Substitutions in a nanobody against acylphosphatase

The target is an acylphosphatase from Lactobacillales: MRAVTLKATGRVQGVGFRWATKVAADKCGVNGIVRNLMDGSVFIEAEGEDQRVQVFIDVVRQSPTDFGKVKHLEVHEVEPQNYHDFRITN

The starting nanobody, numbered sequentially rather than by an antibody scheme, is: QVQLQESGGGLVQPGGSLRLSCAASGFTLIIYLAGWFRQAPGKEREFVAASIDVLDRTNYADSVKGRFTISTDNAKNTVYLQMNSLNSGDTAVYYCAASGNVNFDDRREGAYQYWGQGTQVTVSS

The two are predicted to dock like this:
């Protein structure tokens, strides 16, 4: 079990990024949330099996949609919250 | 321990077809980037195809697009390379490769952590 928070900065709002992030999370089999922040960034919580969380981080870093671009990604290890799905909460 | 084992190479006539297999052990293949490379005598090893099954994404070298198809059988933990319309330029040793880090745009052999021993494909006129 691995849990992370991500903060993605770049062209990440208004481009379908949160939806594409949810699709990627569901495909990877990770649970958590994604939401927009007021500073124009996107915040993500993700938890699951270690390799699946790693693949998810790699997808987000490379942007899960062609219409977005992640210029910077903060990654922090955290304690699991025991989510049962992956949701958009903004 | 991670291991990759290729099979299915052989001699084939021009215009023919061949399917390569790569059985993986020590990890779950569908959550890894799986790739095929090839090396002809006297040449550098070159990218052929890659996939990450869980994300339903594939990537092909221009020289093989439309002729080669990469696929995965989760139950057998095996990745395949279906090669159609073969020509003499496809003669090479084919290598299976895998990476736990997914770099969709990186076609270099240095992006891959694990390698098989290779299987010879020969297209004879």
């Amino acid at each position: 079990m691995r849990a992370v928070t991500l903060k993605a900065t770049g062209r990440v709002q208004g481009v379908g990024f949160r939806w594409a992030t949810k699709v990627a999370a569901d495909k990877c089999g990770v649970n958590g949330i994604v939401r927009n922040l007021m500073d124009g960034s996107v915040f993500i919580e993700a938890e699951g099996e270690d390799q699946r969380v790693q693949v998810f981080i790699d997808v987000v870093r490379q942007s899960p949609t062609d219409f977005g671009k992640v210029k910077h990604l903060e990654v922090h290890e955290v304690e699991p919250q025991n989510y049962h799905d992956f949701r958009i909460t903004n | 321990q991670v291991q990759l084992q290729e099979s299915g190479g052989g001699l084939v006539q021009p215009g023919g077809s061949l399917r390569l297999s790569c059985a993986a052990s020590g990890f779950t293949l569908i959550i890894y980037l799986a790739g095929w490379f090839r090396q002809a005598p006297g040449k550098e090893r070159e990218f052929v195809a890659a996939s990450i099954d869980v994300l339903d994404r594939t990537n092909y070298a221009d020289s093989v697009k439309g002729r080669f198809t990469i696929s995965t059988d989760n139950a057998k933990n095996t990745v395949y390379l279906q090669m159609n319309s073969l020509n003499s330029g496809d003669t090479a040793v084919y290598y299976c490769a895998a990476s736990g880090n997914v770099n969709f745009d990186d076609r270099r052999e240095g992006a891959y952590q694990y390698w098989g021993q290779g299987t010879q494909v020969t297209v004879s006129s």

Every structure and every change in binding described here is a computed prediction, not a measurement.

Problem. Imagine a variant that differs from the starting nanobody, our first parent, only by L29G. How would its predicted affinity compare?

Solution. It is lower. Neither leucine nor glycine at this CDR1 position keeps steady contact with the target, yet the nanobody docks differently. Glycine may loosen the loop, though the contacts do not establish a cause. The parent stays.

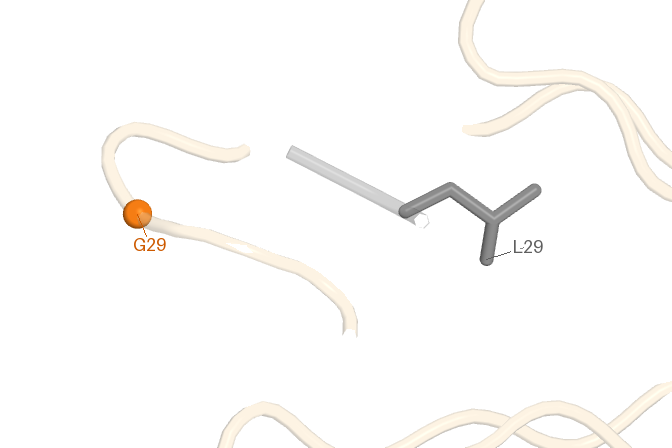
L29G, with the old binder laid onto the new arrangement and no target residue near enough to draw; close-ups show old side chains in gray, new ones in orange and target residues in blue. Throughout, dashed lines are the polar contacts of just the one model drawn; the description keeps to bonds found in a majority of the models.

Problem. Does the variant with L55V, N103D and D105G improve predicted binding?

Solution. No, it is a regression. In CDR2, position 55 still rests against target V59. In CDR3, 103 still grazes target Q62 and 105 has no lasting contact. Elsewhere, binder V54 gains target K27 and C28, and binder R57 pairs with target D66, but binder I31 loses its backbone hydrogen bond and packing with target Q51, and binder I52 leaves target V55. The trade appears unfavorable, and we keep the parent.

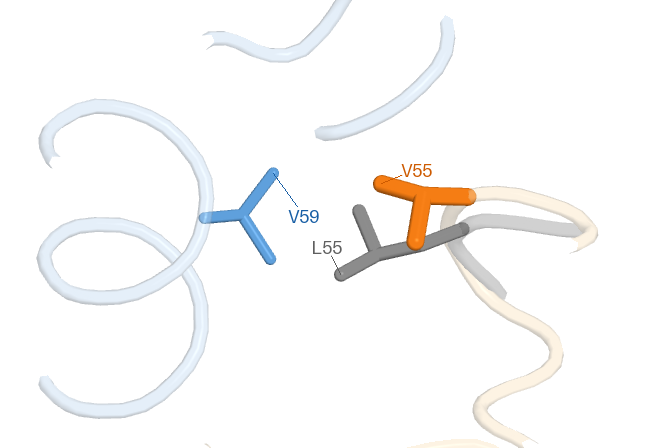
L55V beside target V59, with the old binder laid onto the new arrangement.

Problem. If we introduce Y32F, N103F and F104M, does predicted binding go down?

Solution. Yes, it drops sharply. In the parent, Y32 of CDR1 lies against target Q51, N103 brushes target Q62, and F104 covers target V59 while its backbone hydrogen-bonds to Q62. The variant has no reliable docking arrangement. Losing the ring at 104 could matter, but we cannot separate the three substitutions, and none is kept.

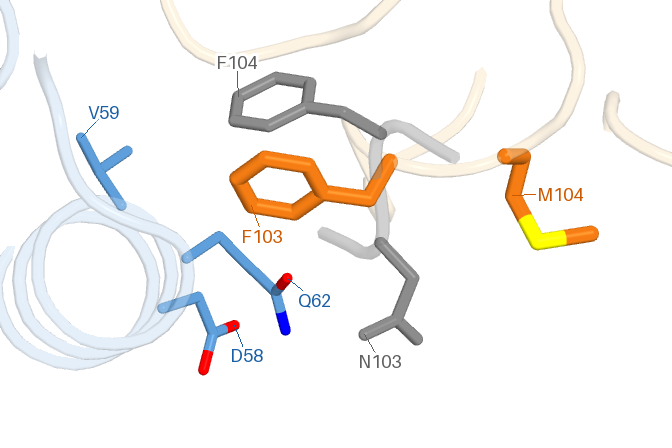
N103F and F104M with target D58, V59 and Q62.

Problem. Would G100D make the nanobody better or worse at binding, as modelled?

Solution. Much worse. The backbone of G100, in CDR3, hydrogen-bonds to target Q51, and with aspartate there the complex cannot be modelled with confidence. Glycine fits tight spaces and allows unusual backbone angles, so a charged side chain may crowd the site or distort the loop. Glycine stays.

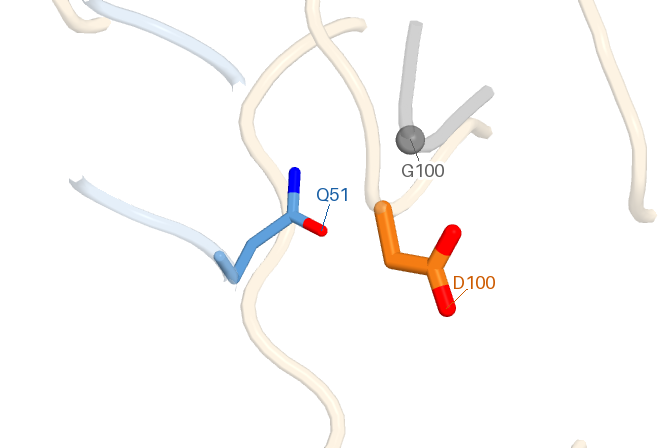
G100D near target Q51, with the variant laid onto the earlier design's arrangement.

Problem. Are I31V, Y32F and F104Y tolerated together without loss of predicted affinity?

Solution. No, a great deal is lost. Each looks conservative, but all alter contact residues: I31 meets target Q51 and R52, Y32 meets Q51, and F104 meets V59 and Q62. No dependable placement emerges for the variant, so we cannot tell which contact gives way. The parent is unchanged.

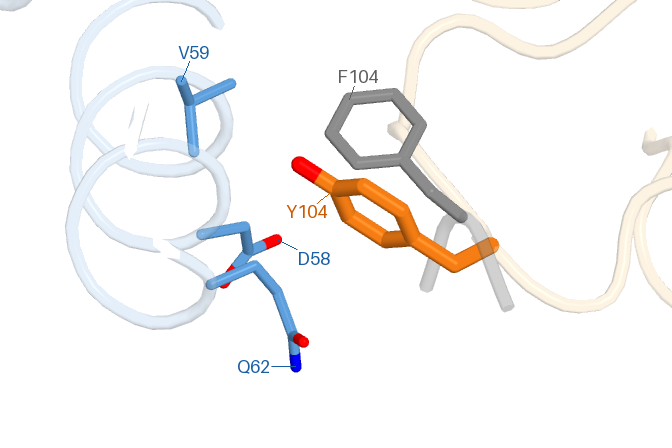
F104Y with target D58, V59 and Q62.

Problem. Is the variant with L29G, F104G and E109P worth pursuing for binding?

Solution. No, it is predicted to bind worse. The nanobody sits differently, with G29 just brushing target E49, Q51 and R52. Position 104 loses both its packing on target V59 and its hydrogen bond to Q62, while 109 in CDR3 has no steady contact before or after. Removing the ring is a plausible cost, but L29G is already unfavorable alone. We set the variant aside.

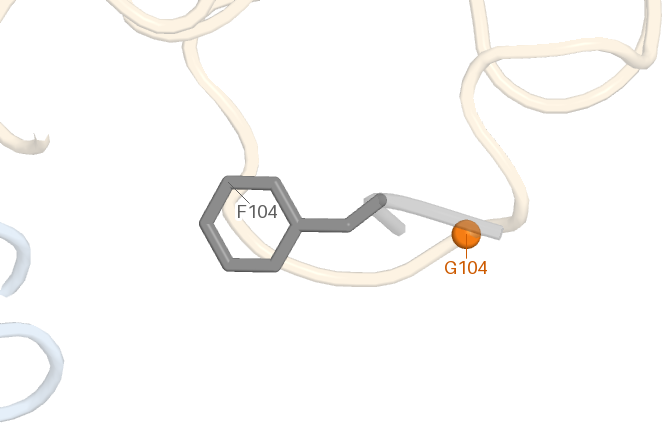
F104G, with the old binder laid onto the new arrangement and no target residue near enough to draw.

Problem. Suppose a variant differs from the parent by N101R, N103D and D105R. How would its computed affinity compare?

Solution. It is far higher. N101 only skims target Q54 and D58, whereas R101 lies along Q54 and forms a salt bridge with D58, despite the like charge of target R61 nearby. D103 grazes target Q62 as the asparagine did, and R105 now brushes it too. Arginine's reach and positive charge at 101 offer the likeliest explanation, though no variant isolates it. All three CDR3 substitutions enter the new parent.

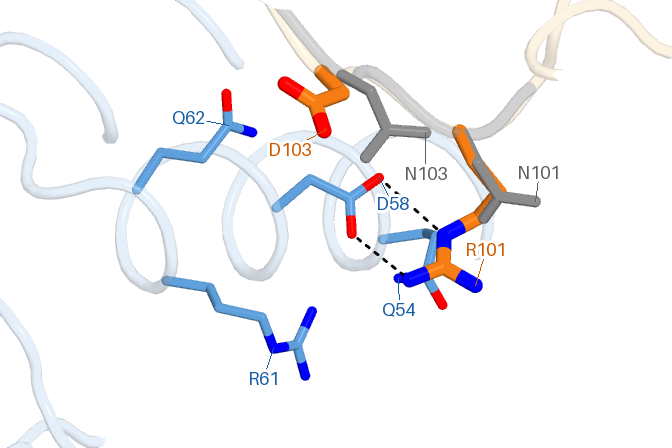
N101R and N103D with target Q54, D58, R61 and Q62.

Problem. Do I52Y, V102L and D103N improve predicted binding over this new parent?

Solution. No, they are a large setback. In the parent, I52 of CDR2 and V102 of CDR3 both nestle against target V55, and the V102 backbone hydrogen-bonds to target D58 and Q62. D103 touches Q62 only lightly. The variant finds no convincing placement. Two larger side chains may overfill the space around target V55, but that is an inference. The parent stands.

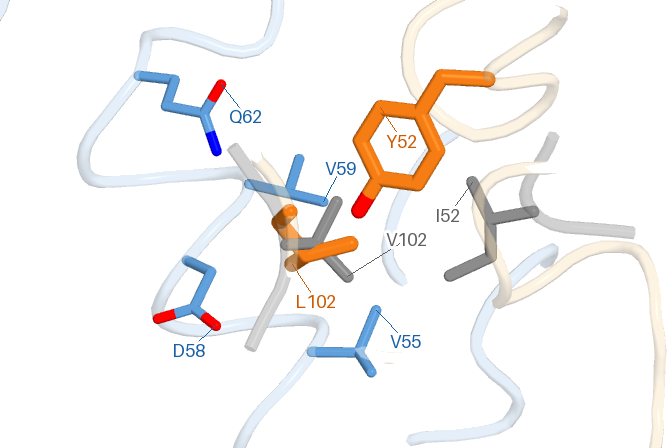
V102L and I52Y with target V55, D58, V59 and Q62.

Problem. If we make R101N, D103N and E109P, does predicted binding fall?

Solution. Yes, steeply. Two starting asparagines return, removing the arginine that pairs with target D58, and the docking becomes uncertain. This fits an important role for R101. However, proline at 109, which replaces a residue without steady target contact, could also disturb CDR3. We keep the parent.

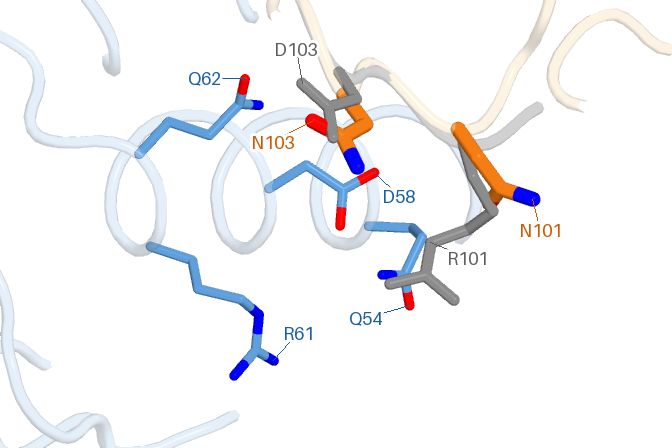
R101N and D103N with target Q54, D58, R61 and Q62.

Problem. Would L29G alone make the present parent better or worse at binding, as modelled?

Solution. Far worse. L29 has no steady contact and G29 merely grazes target Q51, but the nanobody shifts. Binder I31 loses its backbone hydrogen bond to Q51 and its packing against Q51 and R52. Position 29 thus seems to influence how its neighbors meet the target. Leucine stays in the parent.

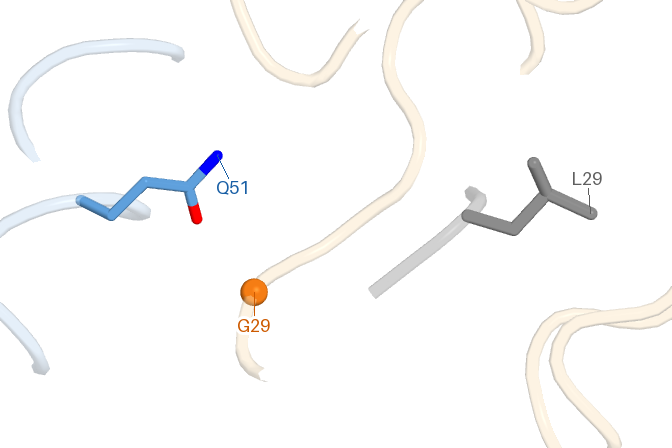
L29G near target Q51, with the old binder laid onto the new arrangement.

Problem. Is Y32F tolerated without loss of predicted affinity?

Solution. No, affinity is lost. Phenylalanine lies against target Q51 as tyrosine does, but the neighboring I31 backbone no longer hydrogen-bonds to Q51. Only a hydroxyl has gone, so that group may help position CDR1. We retain tyrosine.

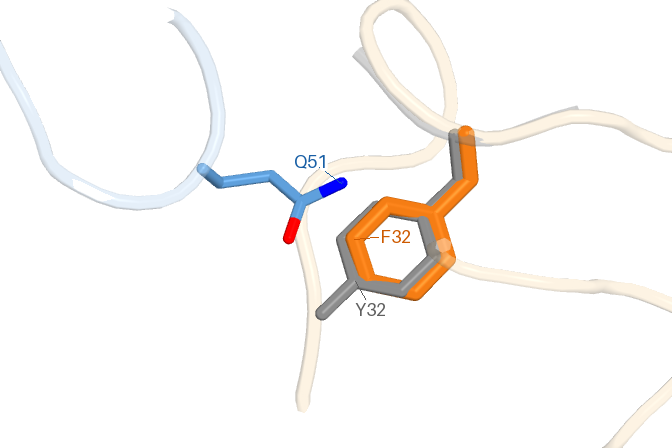
Y32F beside target Q51.

Problem. Is the L33Q variant worth pursuing for binding?

Solution. No, its predicted binding is weaker. Neither residue at this CDR1 position holds the target, yet the nanobody moves. Binder R57 gains a salt bridge with target D66, while binder I31 lets go of target Q51 and binder I52 of target V55. The effect is presumably indirect, through how the loops are supported. The parent stays.

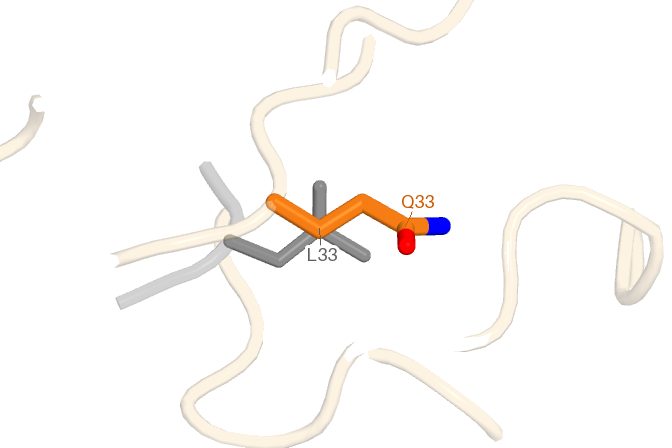
L33Q, with no target residue near enough to draw.

Problem. Picture a variant that differs from the parent only by L55V. How would its predicted affinity compare?

Solution. It is lower. Leucine reaches both K27 and V59 of the target, while the shorter valine keeps only V59. Binder R57 gains a hydrogen bond to the backbone of target S63, which apparently does not repay the lost packing in this setting. The substitution is not kept.

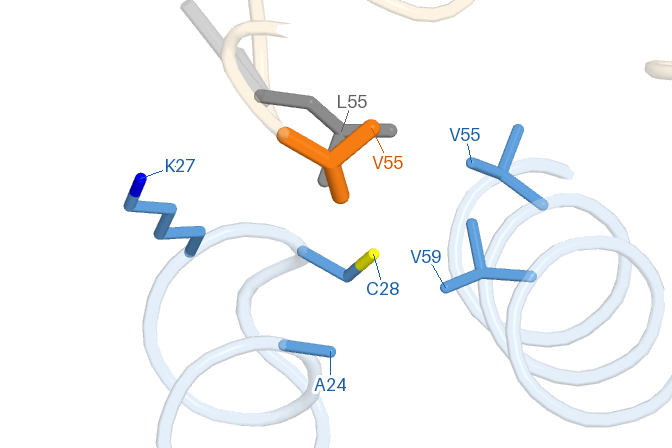
L55V with target A24, K27, C28, V55 and V59.

Problem. Does combining L29G, L55V and Q113E improve predicted binding?

Solution. Yes, it is an improvement, although L29G and L55V each hurt this same parent alone. G29 grazes target Q51, binder V55 keeps only target V59, and position 113 in CDR3 has no steady contact before or after.

The nanobody shifts and I31 again loses target Q51 and R52, but now the backbone of binder I30 takes over the hydrogen bond to Q51. Binder Y32 adds packing against target V55, and binder V54 picks up target K27. These replacements may make up for the losses. Q113E is never tried alone, so its share is unknown. All three substitutions pass into the new parent.

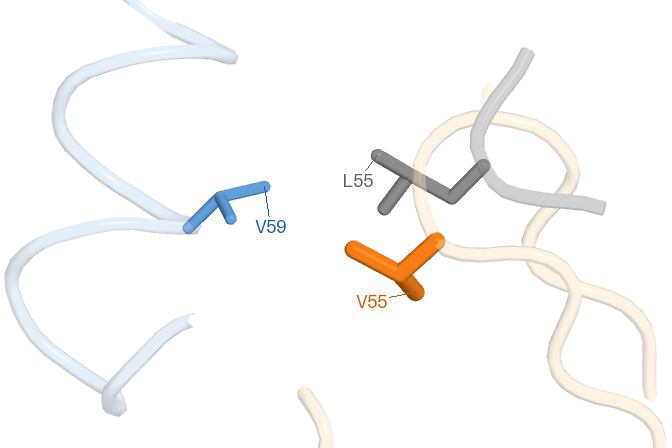
L55V beside target V59, with the old binder laid onto the new arrangement.

Problem. If we introduce L33Q into this parent, does predicted binding go down?

Solution. No, it goes up. Position 33 still has no steady target contact, and the contacts do not explain the gain. Since the same substitution was unfavorable earlier, its effect evidently depends on the background, perhaps on how CDR1 now sits. This variant becomes the parent.

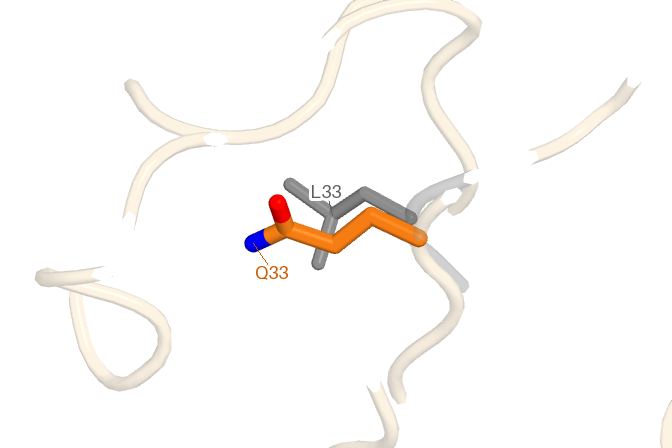
L33Q, with no target residue close enough to be shown.

Problem. Would D56V make the nanobody better or worse at binding, as modelled?

Solution. Much worse. D56, in CDR2, forms a salt bridge with target K27, which the uncharged valine can only brush. Binder V54 and V102 gain packing against target V55, and binder R57 pairs with target D66, but these seem a poor exchange for the charge partner of K27. Aspartate stays.

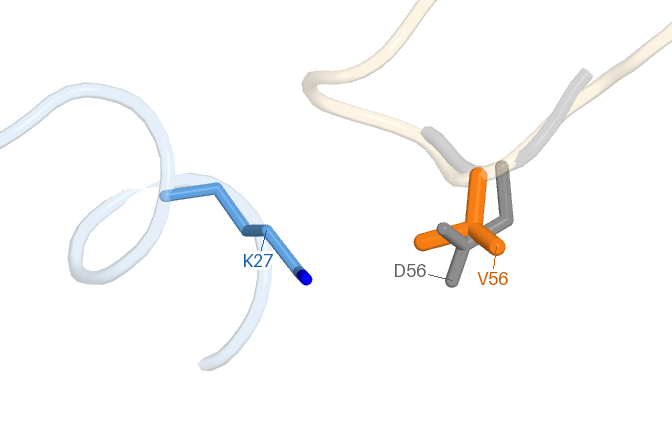
D56V beside target K27.

The best design overall carries L29G, L33Q, L55V, N101R, N103D, D105R and Q113E. It is predicted to bind far better than the start, with a confidently modelled interface: QVQLQESGGGLVQPGGSLRLSCAASGFTGIIYQAGWFRQAPGKEREFVAASIDVVDRTNYADSVKGRFTISTDNAKNTVYLQMNSLNSGDTAVYYCAASGRVDFRDRREGAYEYWGQGTQVTVSS

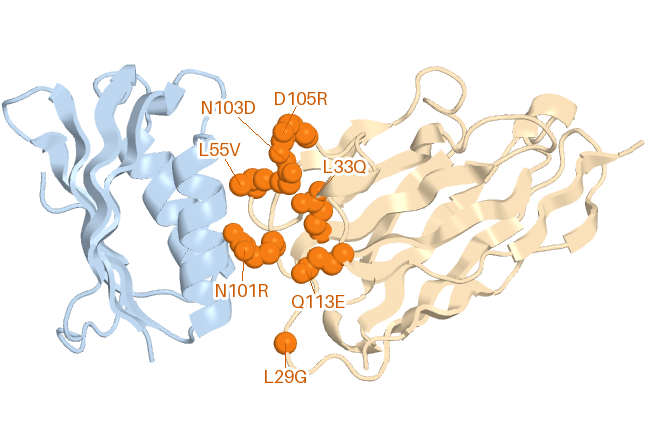
The whole final complex, with the target in pale blue, the binder in pale orange and side chains that differ from the start as orange spheres.

What, then, does this target want? The predictions favor a binder that follows the helical surface from target Q51 to Q62 and reaches across to K27 and C28. Opposite charges suit two sites: arginine at binder 101 for target D58, and aspartate at binder 56 for target K27. Of these, only the aspartate is tested by a single substitution.

Between them, the predictions favor nonpolar packing, with tyrosine at binder 32 against target Q51 and V55, valine at 54 against K27 and C28, and valine at 55 and phenylalanine at 104 against V59. Backbone hydrogen bonds complete the interface, from binder I30 and G100 to target Q51, from V102 to D58 and Q62, and from F104 to Q62.

They disfavor aspartate at binder 100, removing the hydroxyl at 32 or the charge at 56, and, less certainly, enlarging 52 and 102 or replacing F104. Losing the CDR1 hydrogen bond to target Q51 without a replacement repeatedly accompanies weaker predicted binding, and a salt bridge to target D66 rescues no variant that gains it. Glycine at 29, glutamine at 33 and valine at 55 are favored only in the right company, so each needs judging in the parent that will carry it.